# Reading a nanobody interface on a HEPN domain protein

How does a binder hold a surface where charged side chains sit beside aromatic rings and a stretch of strand backbone? Charges need partners, rings invite nonpolar cover, and backbone hydrogen bonds demand close alignment. That is the problem posed by this site on a HEPN domain protein from Desulfobacterales.

The target sequence: MRHSVLSWLQACEEDLAATKVLMQSKLATGAACFHAQQCVEKSFKAVLEEHTKKVPKIHDLSKLLYEVEKYITVEVDTLIIDKLNMLYIESRYPGAFGYLPEGKPGIEDVEQFYDFAKYIYKTIKAYLEQ

The starting nanobody: QVQLVESGGGVVQPGRSLRLSCAASGSTRLITIMGWYRQAPGKQRELVASINTILGSTNYADSVKGRFTISRDNSKNTMYLQMNSLKPEDTAVYYCYARLGVRFRSDPPSGYLYWGQGTQVTVSS

A model of the two together, with the target as the first chain:
Amino acid sequence: MRHSVLSWLQACEEDLAATKVLMQSKLATGAACFHAQQCVEKSFKAVLEEHTKKVPKIHDLSKLLYEVEKYITVEVDTLIIDKLNMLYIESRYPGAFGYLPEGKPGIEDVEQFYDFAKYIYKTIKAYLEQ
Amino acid sequence: QVQLVESGGGVVQPGRSLRLSCAASGSTRLITIMGWYRQAPGKQRELVASINTILGSTNYADSVKGRFTISRDNSKNTMYLQMNSLKPEDTAVYYCYARLGVRFRSDPPSGYLYWGQGTQVTVSS
């Protein structure tokens, strides 16, 4: 495995670990969602780093997934992709959750996002390590 | 290329137990779902139980909940189905299956599913 691909995967693992710690607090659910999104984003970028010379400098998971699917198919729940895209934006700005229909994510939401991020990361890692 | 080998089938009396095993070999690191289907004579193949190998979550058919338990031994790449309180209705060929989490674009659409050859379970007096 190339050093650059390994570096992406190591960053994914750090974001996943951060999500797990932060999700223990109902005060930190926004920050937890941010790191869950970052884990998924970097997982997709690790695939692109393996297959292309140019990794897009974007955060949109749907656009990144579209690029990843040029090389492999990964079973994903696109509703969770959409939620992580939205919550990523909202988690970076004070008060932004007040404009969401569902408000700030709860512990159960973060558990779903953690499981999704873990699944994506480990599935992609296994693919890249073969 | 995943190979699946089932074992543990047989003939037992109602109320007894059996434990099915499914040993996986080959590219097993890509497997994200493993499970069991069964098919009785003249019936459609039905899902019995499945396990997500990454998350550990399990699913069971309503007809087997509380009686069957799926589990996995990570060190042996082996999945088990513990079947307790067996009924004549459980008589079927049981198939192990595995699903890959990633499919290469060059693979056929069905290239992410692998099946064992099946093992017969017969529950009768």
């Amino acid at each position: 495995m190339r050093h650059s691909v390994l570096s992406w995967l190591q960053a994914c693992e750090e974001d996943l670990a951060a999500t797990k710690v932060l999700m223990q607090s109902k005060l930190a659910t926004g920050a937890a969602c941010f790191h869950a999104q970052q884990c998924v984003e970097k997982s997709f970028k690790a695939v692109l780093e393996e297959h292309t010379k140019k990794v897009p400098k974007i955060h949109d998971l749907s656009k990144l997934l579209y690029e990843v699917e040029k090389y492999i198919t990964v079973e994903v729940d696109t509703l969770i992709i959409d939620k992580l895209n939205m919550l990523y934006i909202e988690s970076r700005y004070p008060g932004a959750f007040g404009y969401l229909p569902e408000g700030k994510p709860g512990i159960e939401d973060v558990e779903q996002f953690y499981d999704f991020a873990k699944y994506i990361y480990k599935t992609i890692k296994a693919y890249l390590e073969q | 290329q995943v190979q699946l080998v089932e074992s543990g089938g047989g003939v037992v009396q109602p109320g007894r137990s059996l434990r099915l095993s499914c040993a996986a070999s080959g590219s097993t690191r890509l497997i994200t779902i493993m499970g069991w289907y069964r098919q009785a004579p003249g019936k459609q193949r039905e899902l019995v139980a499945s396990i997500n190998t990454i998350l550990g979550s399990t699913n069971y058919a309503d007809s087997v909940k509380g009686r069957f338990t799926i589990s996995r031994d990570n060190s042996k790449n082996t999945m088990y189905l513990q079947m307790n309180s067996l009924k004549p209705e459980d008589t079927a060929v049981y198939y192990c299956y595995a699903r890959l989490g990633v499919r290469f674009r060059s693979d056929p659409p069905s290239g992410y599913l692998y099946w064992g050859q099946g093992t017969q379970v017969t529950v009768s007096s």

Numbering runs sequentially along each chain, without an antibody numbering scheme. All structures and binding changes here are computed predictions, and none is measured.

At the start, the binder's CDR1 and CDR2 loops lie against the target helix that includes Asp115 through Tyr127, while CDR3 reaches Lys70 through Glu75 and also meets Tyr127. Each mutant is made from the incumbent, the best design so far, and compared with it.

## L55M/R105I

Would L55M/R105I strengthen the predicted grip on the target? No, it is predicted to weaken it greatly.

In the incumbent, CDR2's Leu55 rests against target Asp115 and Lys118. CDR3's Arg105 lies along target Lys70 and shares a backbone hydrogen bond with Tyr71. The mutant cannot be placed confidently on the target, and we cannot tell whether the flexible methionine, the uncharged isoleucine or both are responsible.

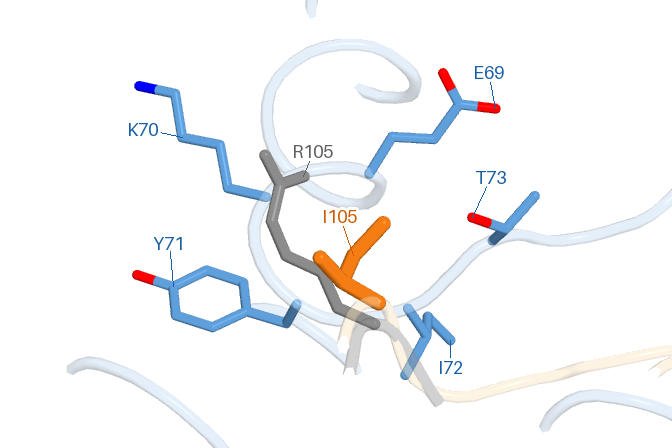
R105I near target Lys70, Tyr71 and Ile72, with the old side chain gray, the new one orange and target residues blue. In every panel, a dashed line is a polar contact in that particular model; some don't hold up in repeat predictions, and the text doesn't count them.

## L30V

Should we expect L30V to keep, gain or lose binding? It is likely to lose a great deal.

Leu30, in CDR1, covers target Ala126 and Tyr127. With valine, no reliable complex emerges. Valine is also nonpolar, but it is a carbon shorter and branches next to the backbone, so reach and shape probably matter here.

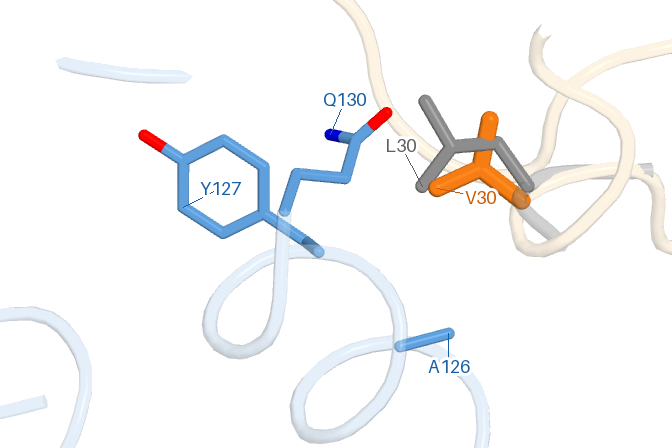
L30V beside target Ala126, Tyr127 and Gln130.

## L55N

Could we order L55N without expecting to lose binding? No, predicted binding drops sharply.

Asparagine is close to leucine in size, and its amide might seem a good match for target Asp115 and Lys118. Yet the mutant finds no dependable binding position. Charged side chains have carbon stems, and the binder's Leu55 plausibly supplies nonpolar cover for them that an amide cannot.

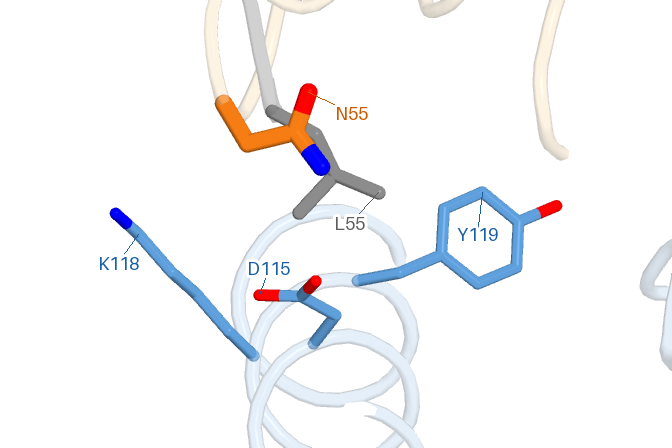
L55N beside target Asp115, Lys118 and Tyr119.

## R105D

Assume R105D is introduced: is binding predicted to drop? Yes, and steeply.

The binder's Arg105 lies against target Lys70 and bonds to the Tyr71 backbone, whereas the aspartate mutant has no trustworthy placement. An acid near a lysine sounds attractive, but aspartate offers little nonpolar surface and is costly to strip of water. Nearby target Glu69 may also repel it.

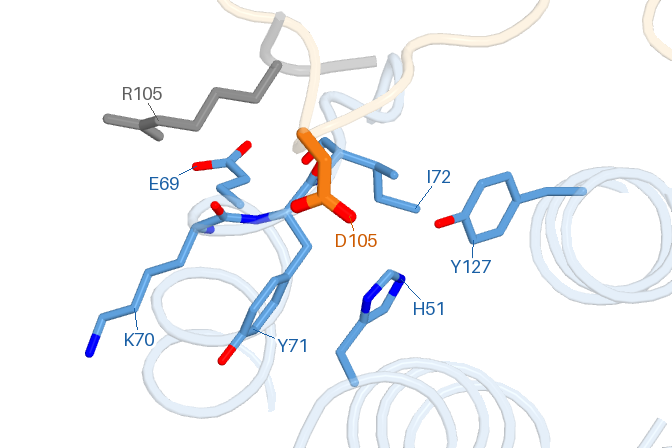
R105D, laid onto the incumbent's pose, near target Glu69, Lys70 and Tyr71.

## R29N/L30I

Is R29N/L30I tolerated without loss of predicted affinity? No, some affinity is expected to be lost.

In CDR1, Arg29's salt bridge to target Glu129 gives way to a hydrogen bond from Asn29 to the target's Ala126 backbone. Ile30 still touches Ala126, but meets Gln130 in place of Tyr127. Losing either the charge pair or the ring contact could explain the decline.

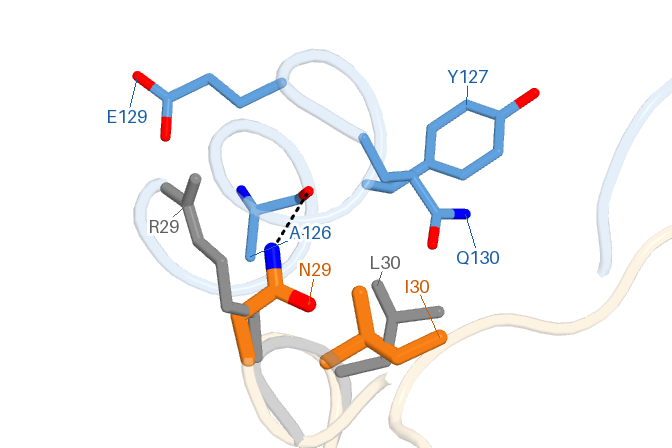
R29N/L30I beside target Ala126, Tyr127, Glu129 and Gln130.

## T32W

How does T32W change affinity for the target? The prediction is that it lowers it drastically.

Thr32, in CDR1, both touches target Tyr119 and hydrogen bonds to it. The tryptophan mutant yields no credible complex. Its large ring system removes the hydroxyl and probably crowds a space suited to a small residue.

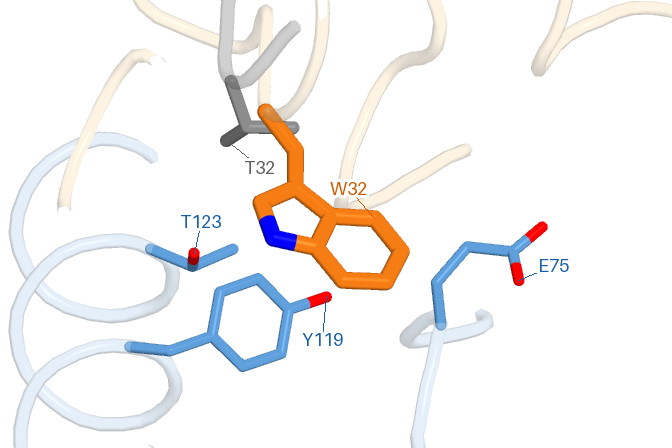
T32W near target Glu75, Tyr119 and Thr123.

## L30I/R99M

Would L30I/R99M tighten the modelled grip? No, the modelled grip is far weaker.

The binder's Leu30 covers target Ala126 and Tyr127, and CDR3's Arg99 forms a salt bridge with target Glu75, which neutral methionine cannot do. The mutant's position is left uncertain. Ile30 allowed a defined complex in R29N/L30I, which casts suspicion on the lost charge without isolating it.

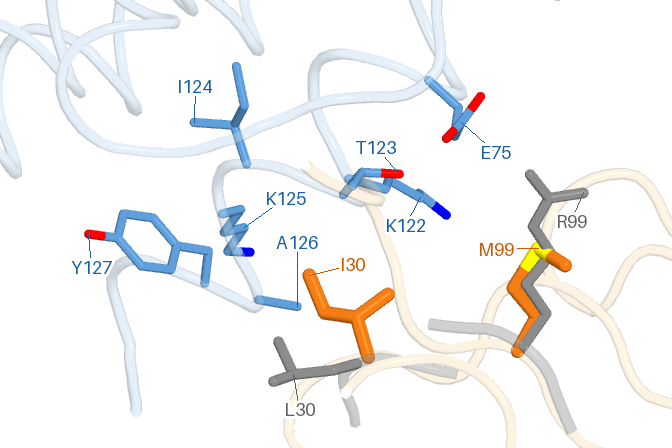
L30I/R99M, laid onto the incumbent's pose, with target Glu75, Ala126 and Tyr127.

## R99K

Is R99K expected to keep, gain or lose binding? It is likely to gain.

The binder's Lys99 preserves the salt bridge to target Glu75 and also nestles against that residue. The positive charge survives, and the slimmer tip may fit this arrangement more closely. R99K becomes the incumbent.

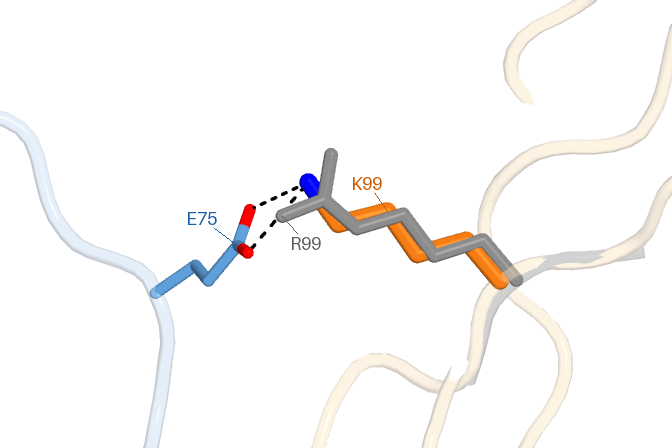
R99K beside target Glu75.

## F104P/Y112F

Could we order F104P/Y112F without expecting to lose binding? Yes, predicted binding improves.

Both substitutions are in CDR3. Pro104 touches target Tyr127 as phenylalanine did, and may stiffen the loop. Tyr112's hydrogen bond to target Glu75 goes with its hydroxyl, and Phe112 leans on target Thr73 instead. The binder's Lys99 keeps its salt bridge but loses its snug contact with Glu75. Neither substitution can claim the gain alone, and both join Lys99 in the new incumbent.

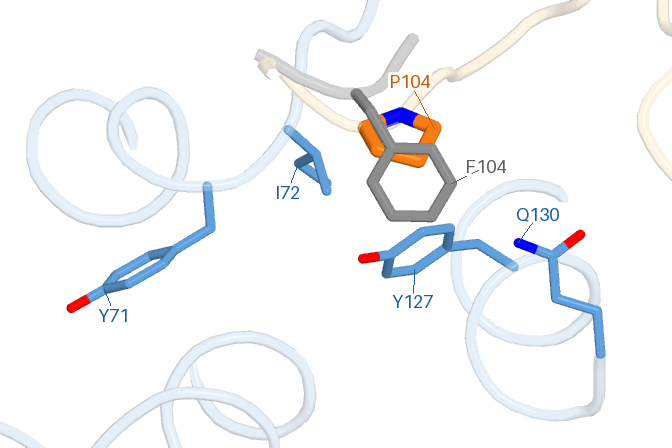
F104P near target Tyr71, Ile72 and Tyr127.

## L55F/F112V

Suppose we make L55F/F112V: is binding predicted to drop? Yes, by a wide margin.

The binder's Phe55 meets target Asp115, Lys118 and Tyr119, as leucine does in the incumbent. Val112 leaves target Thr73 and only grazes Glu75. Elsewhere, binder Gly101 and Arg103 gain hydrogen bonds to Glu75 and Thr73, respectively. But Thr32 loses its hydrogen bond to target Tyr119, Asn52 parts from that ring, and Ile54 leaves target Thr123. The binder seems to trade helix contact for bonds around the strand, a poor exchange here.

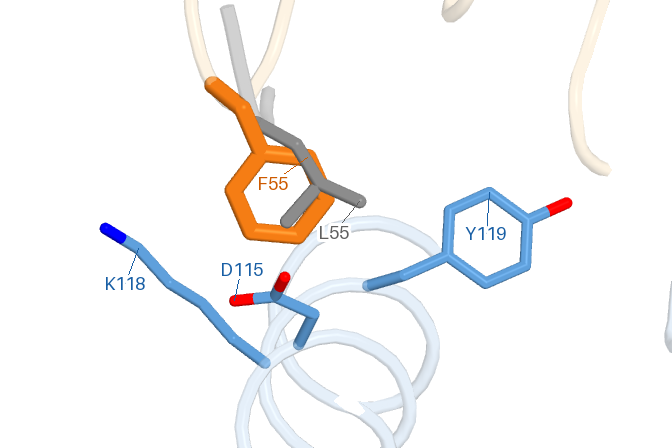
L55F beside target Asp115, Lys118 and Tyr119.

## K99R/R105V/G111A/L113D

Is K99R/R105V/G111A/L113D tolerated without loss of predicted affinity? Yes, and affinity is even expected to improve.

In CDR3, the restored Arg99 keeps the salt bridge to target Glu75. Val105 retains the contacts with target Lys70 and Tyr71, including the backbone hydrogen bond, and adds Ile72. Positions 111 and 113 make no lasting target contact before or after, so any effect is probably indirect. The binder's Leu30 also gains target Gln130. The credit cannot be divided, and all four substitutions enter the incumbent.

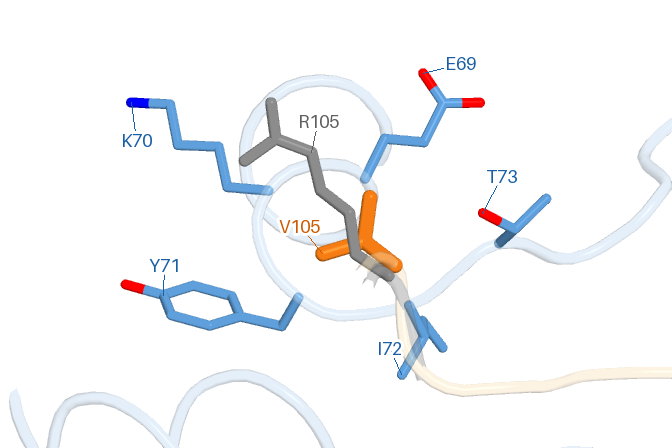
R105V beside target Lys70, Tyr71 and Ile72.

## L30M/T32W/I54N/V105I

How does L30M/T32W/I54N/V105I change predicted affinity? It probably lowers it severely.

No convincing complex forms. The binder's Leu30, Thr32 and Val105 are all interface residues, and polar asparagine replaces CDR2's Ile54, which spans target Lys118, Tyr119, Lys122 and Thr123. T32W was very damaging alone and could suffice, so we learn little about the others.

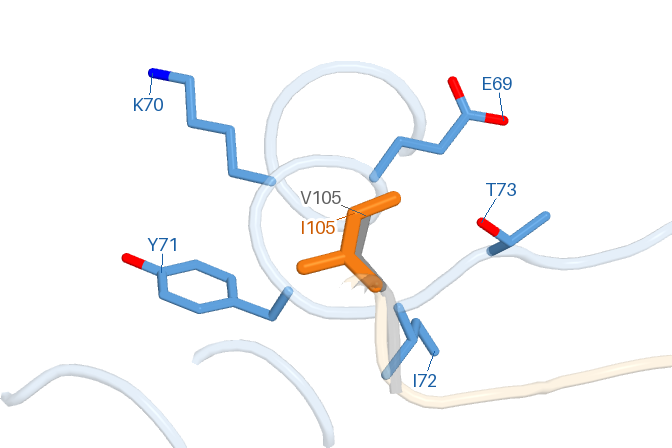
V105I near target Lys70, Tyr71 and Ile72.

## V105R

Would V105R strengthen the predicted grip? No, it stays roughly where it was.

Like valine, the binder's Arg105 touches target Lys70, Tyr71 and Ile72 and keeps the backbone hydrogen bond. This suggests that valine alone does not explain the earlier gain, and that either its methyl groups or arginine's carbon stem can serve. The incumbent keeps Val105.

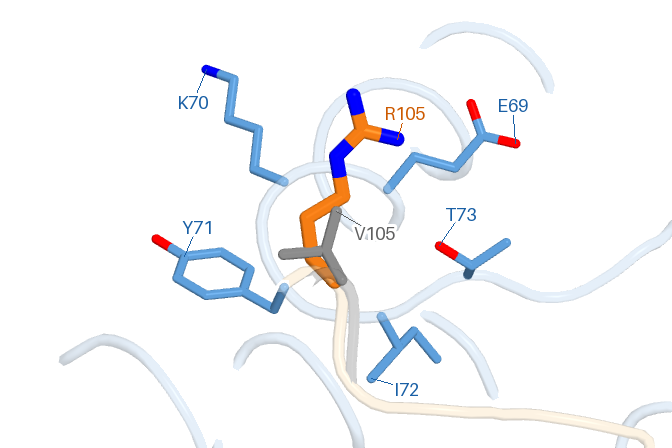
V105R beside target Lys70, Tyr71 and Ile72.

## L55F/G101L

Is L55F/G101L expected to keep, gain or lose binding? A heavy loss is likely.

The mutant has no well-supported position on the target. CDR3's Gly101 skims target Thr73, Val74, Glu75, Tyr119 and Thr123, so a leucine may have no room. Phenylalanine also replaces the binder's Leu55 against Asp115 and Lys118, so the cause remains open.

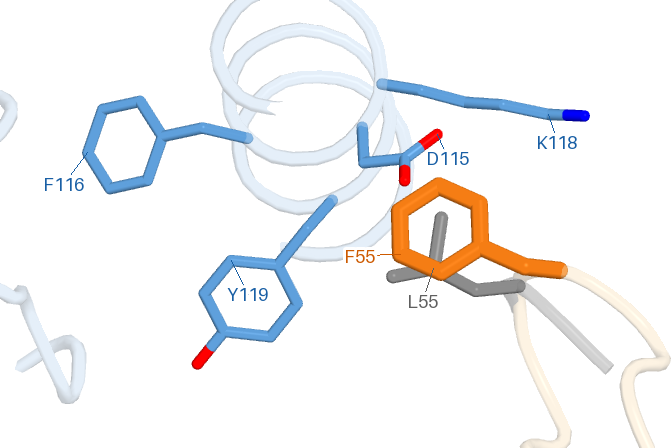
L55F near target Asp115, Lys118 and Tyr119.

## R99G/V102L

Could we order R99G/V102L without expecting to lose binding? No, predicted binding falls a long way.

The binder's Gly99 gives up the salt bridge to target Glu75 and makes no stable contact. At CDR3 position 102, leucine keeps target Thr123 and Tyr127 but exchanges Ile72 for Val74 and Ile124. Binder Ile54 also loses target Lys118. The missing charge is a plausible cause, though the larger leucine may shift the fit too.

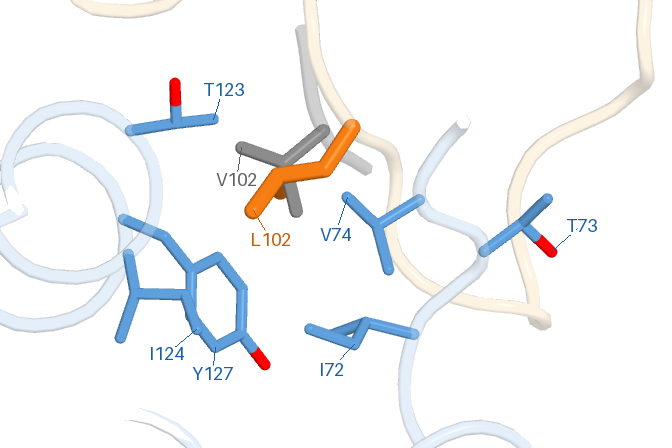
V102L among target Ile72, Val74, Thr123, Ile124 and Tyr127.

## L30E/I54V/L55V/G101R

Assume L30E/I54V/L55V/G101R is introduced: is binding predicted to drop? Yes, very substantially.

The complex can no longer be modelled with confidence. Binder Glu30 brings charge where leucine covered target Ala126 and Tyr127, the valines shorten CDR2's reach toward the helix, and arginine adds bulk where Gly101 lay close to the target. Any of these could contribute.

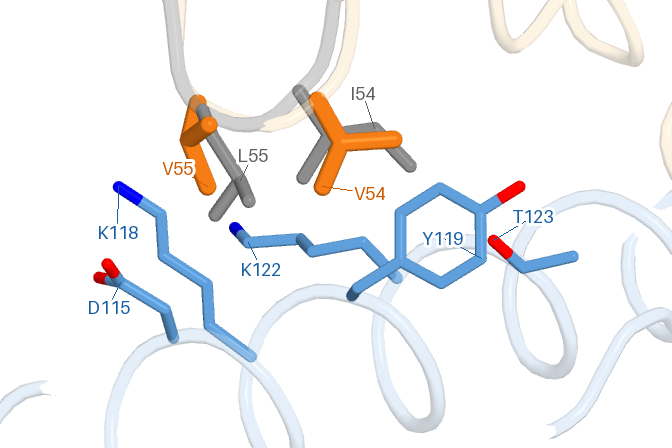
I54V/L55V, laid onto the incumbent's pose, near target Asp115, Lys118, Tyr119, Lys122 and Thr123.

## What this target asks of a binder

The best design carries F104P/R105V/G111A/Y112F/L113D relative to the start, with arginine back at position 99. It is predicted to bind far better than the starting nanobody, through a confidently modelled interface.

Its sequence: QVQLVESGGGVVQPGRSLRLSCAASGSTRLITIMGWYRQAPGKQRELVASINTILGSTNYADSVKGRFTISRDNSKNTMYLQMNSLKPEDTAVYYCYARLGVRPVSDPPSAFDYWGQGTQVTVSS

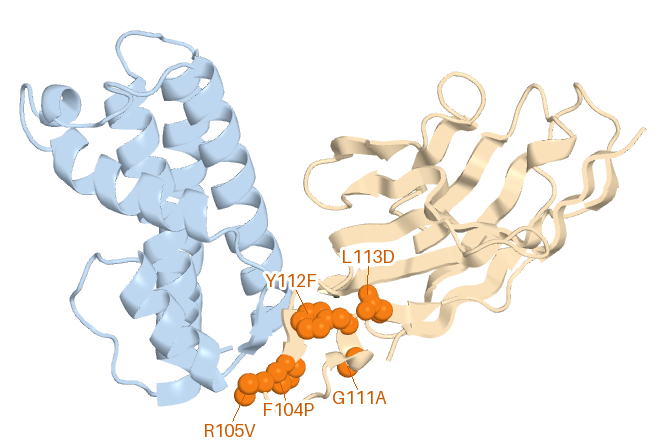
The final complex, with the target pale blue, the binder pale orange and side chains that differ from the start as orange spheres.

Along the target's helix, the predictions favor leucine at binder position 30 over Ala126 and Tyr127, a small hydroxyl-bearing threonine at 32 beside Tyr119, and leucine at 55 against Asp115 and Lys118. Ile54 completes this nonpolar cover, though it is never varied alone.

In CDR3, they favor a positive charge at 99, lysine or arginine, facing target Glu75. Binder Val102 and Pro104 cover target Tyr127, Phe112 meets Thr73, and positions 103 and 105 pair their backbones with Thr73 and Tyr71. Valine and arginine serve about equally at 105.

The clearest things to avoid are valine at 30, tryptophan at 32, asparagine at 55 and aspartate at 105. Removing the charge at 99 or enlarging Gly101 also looks risky, on evidence from combined substitutions only. Overall, the predictions favor preserving the close fit of CDR1 and CDR2 while varying CDR3 around its salt bridge and backbone hydrogen bonds.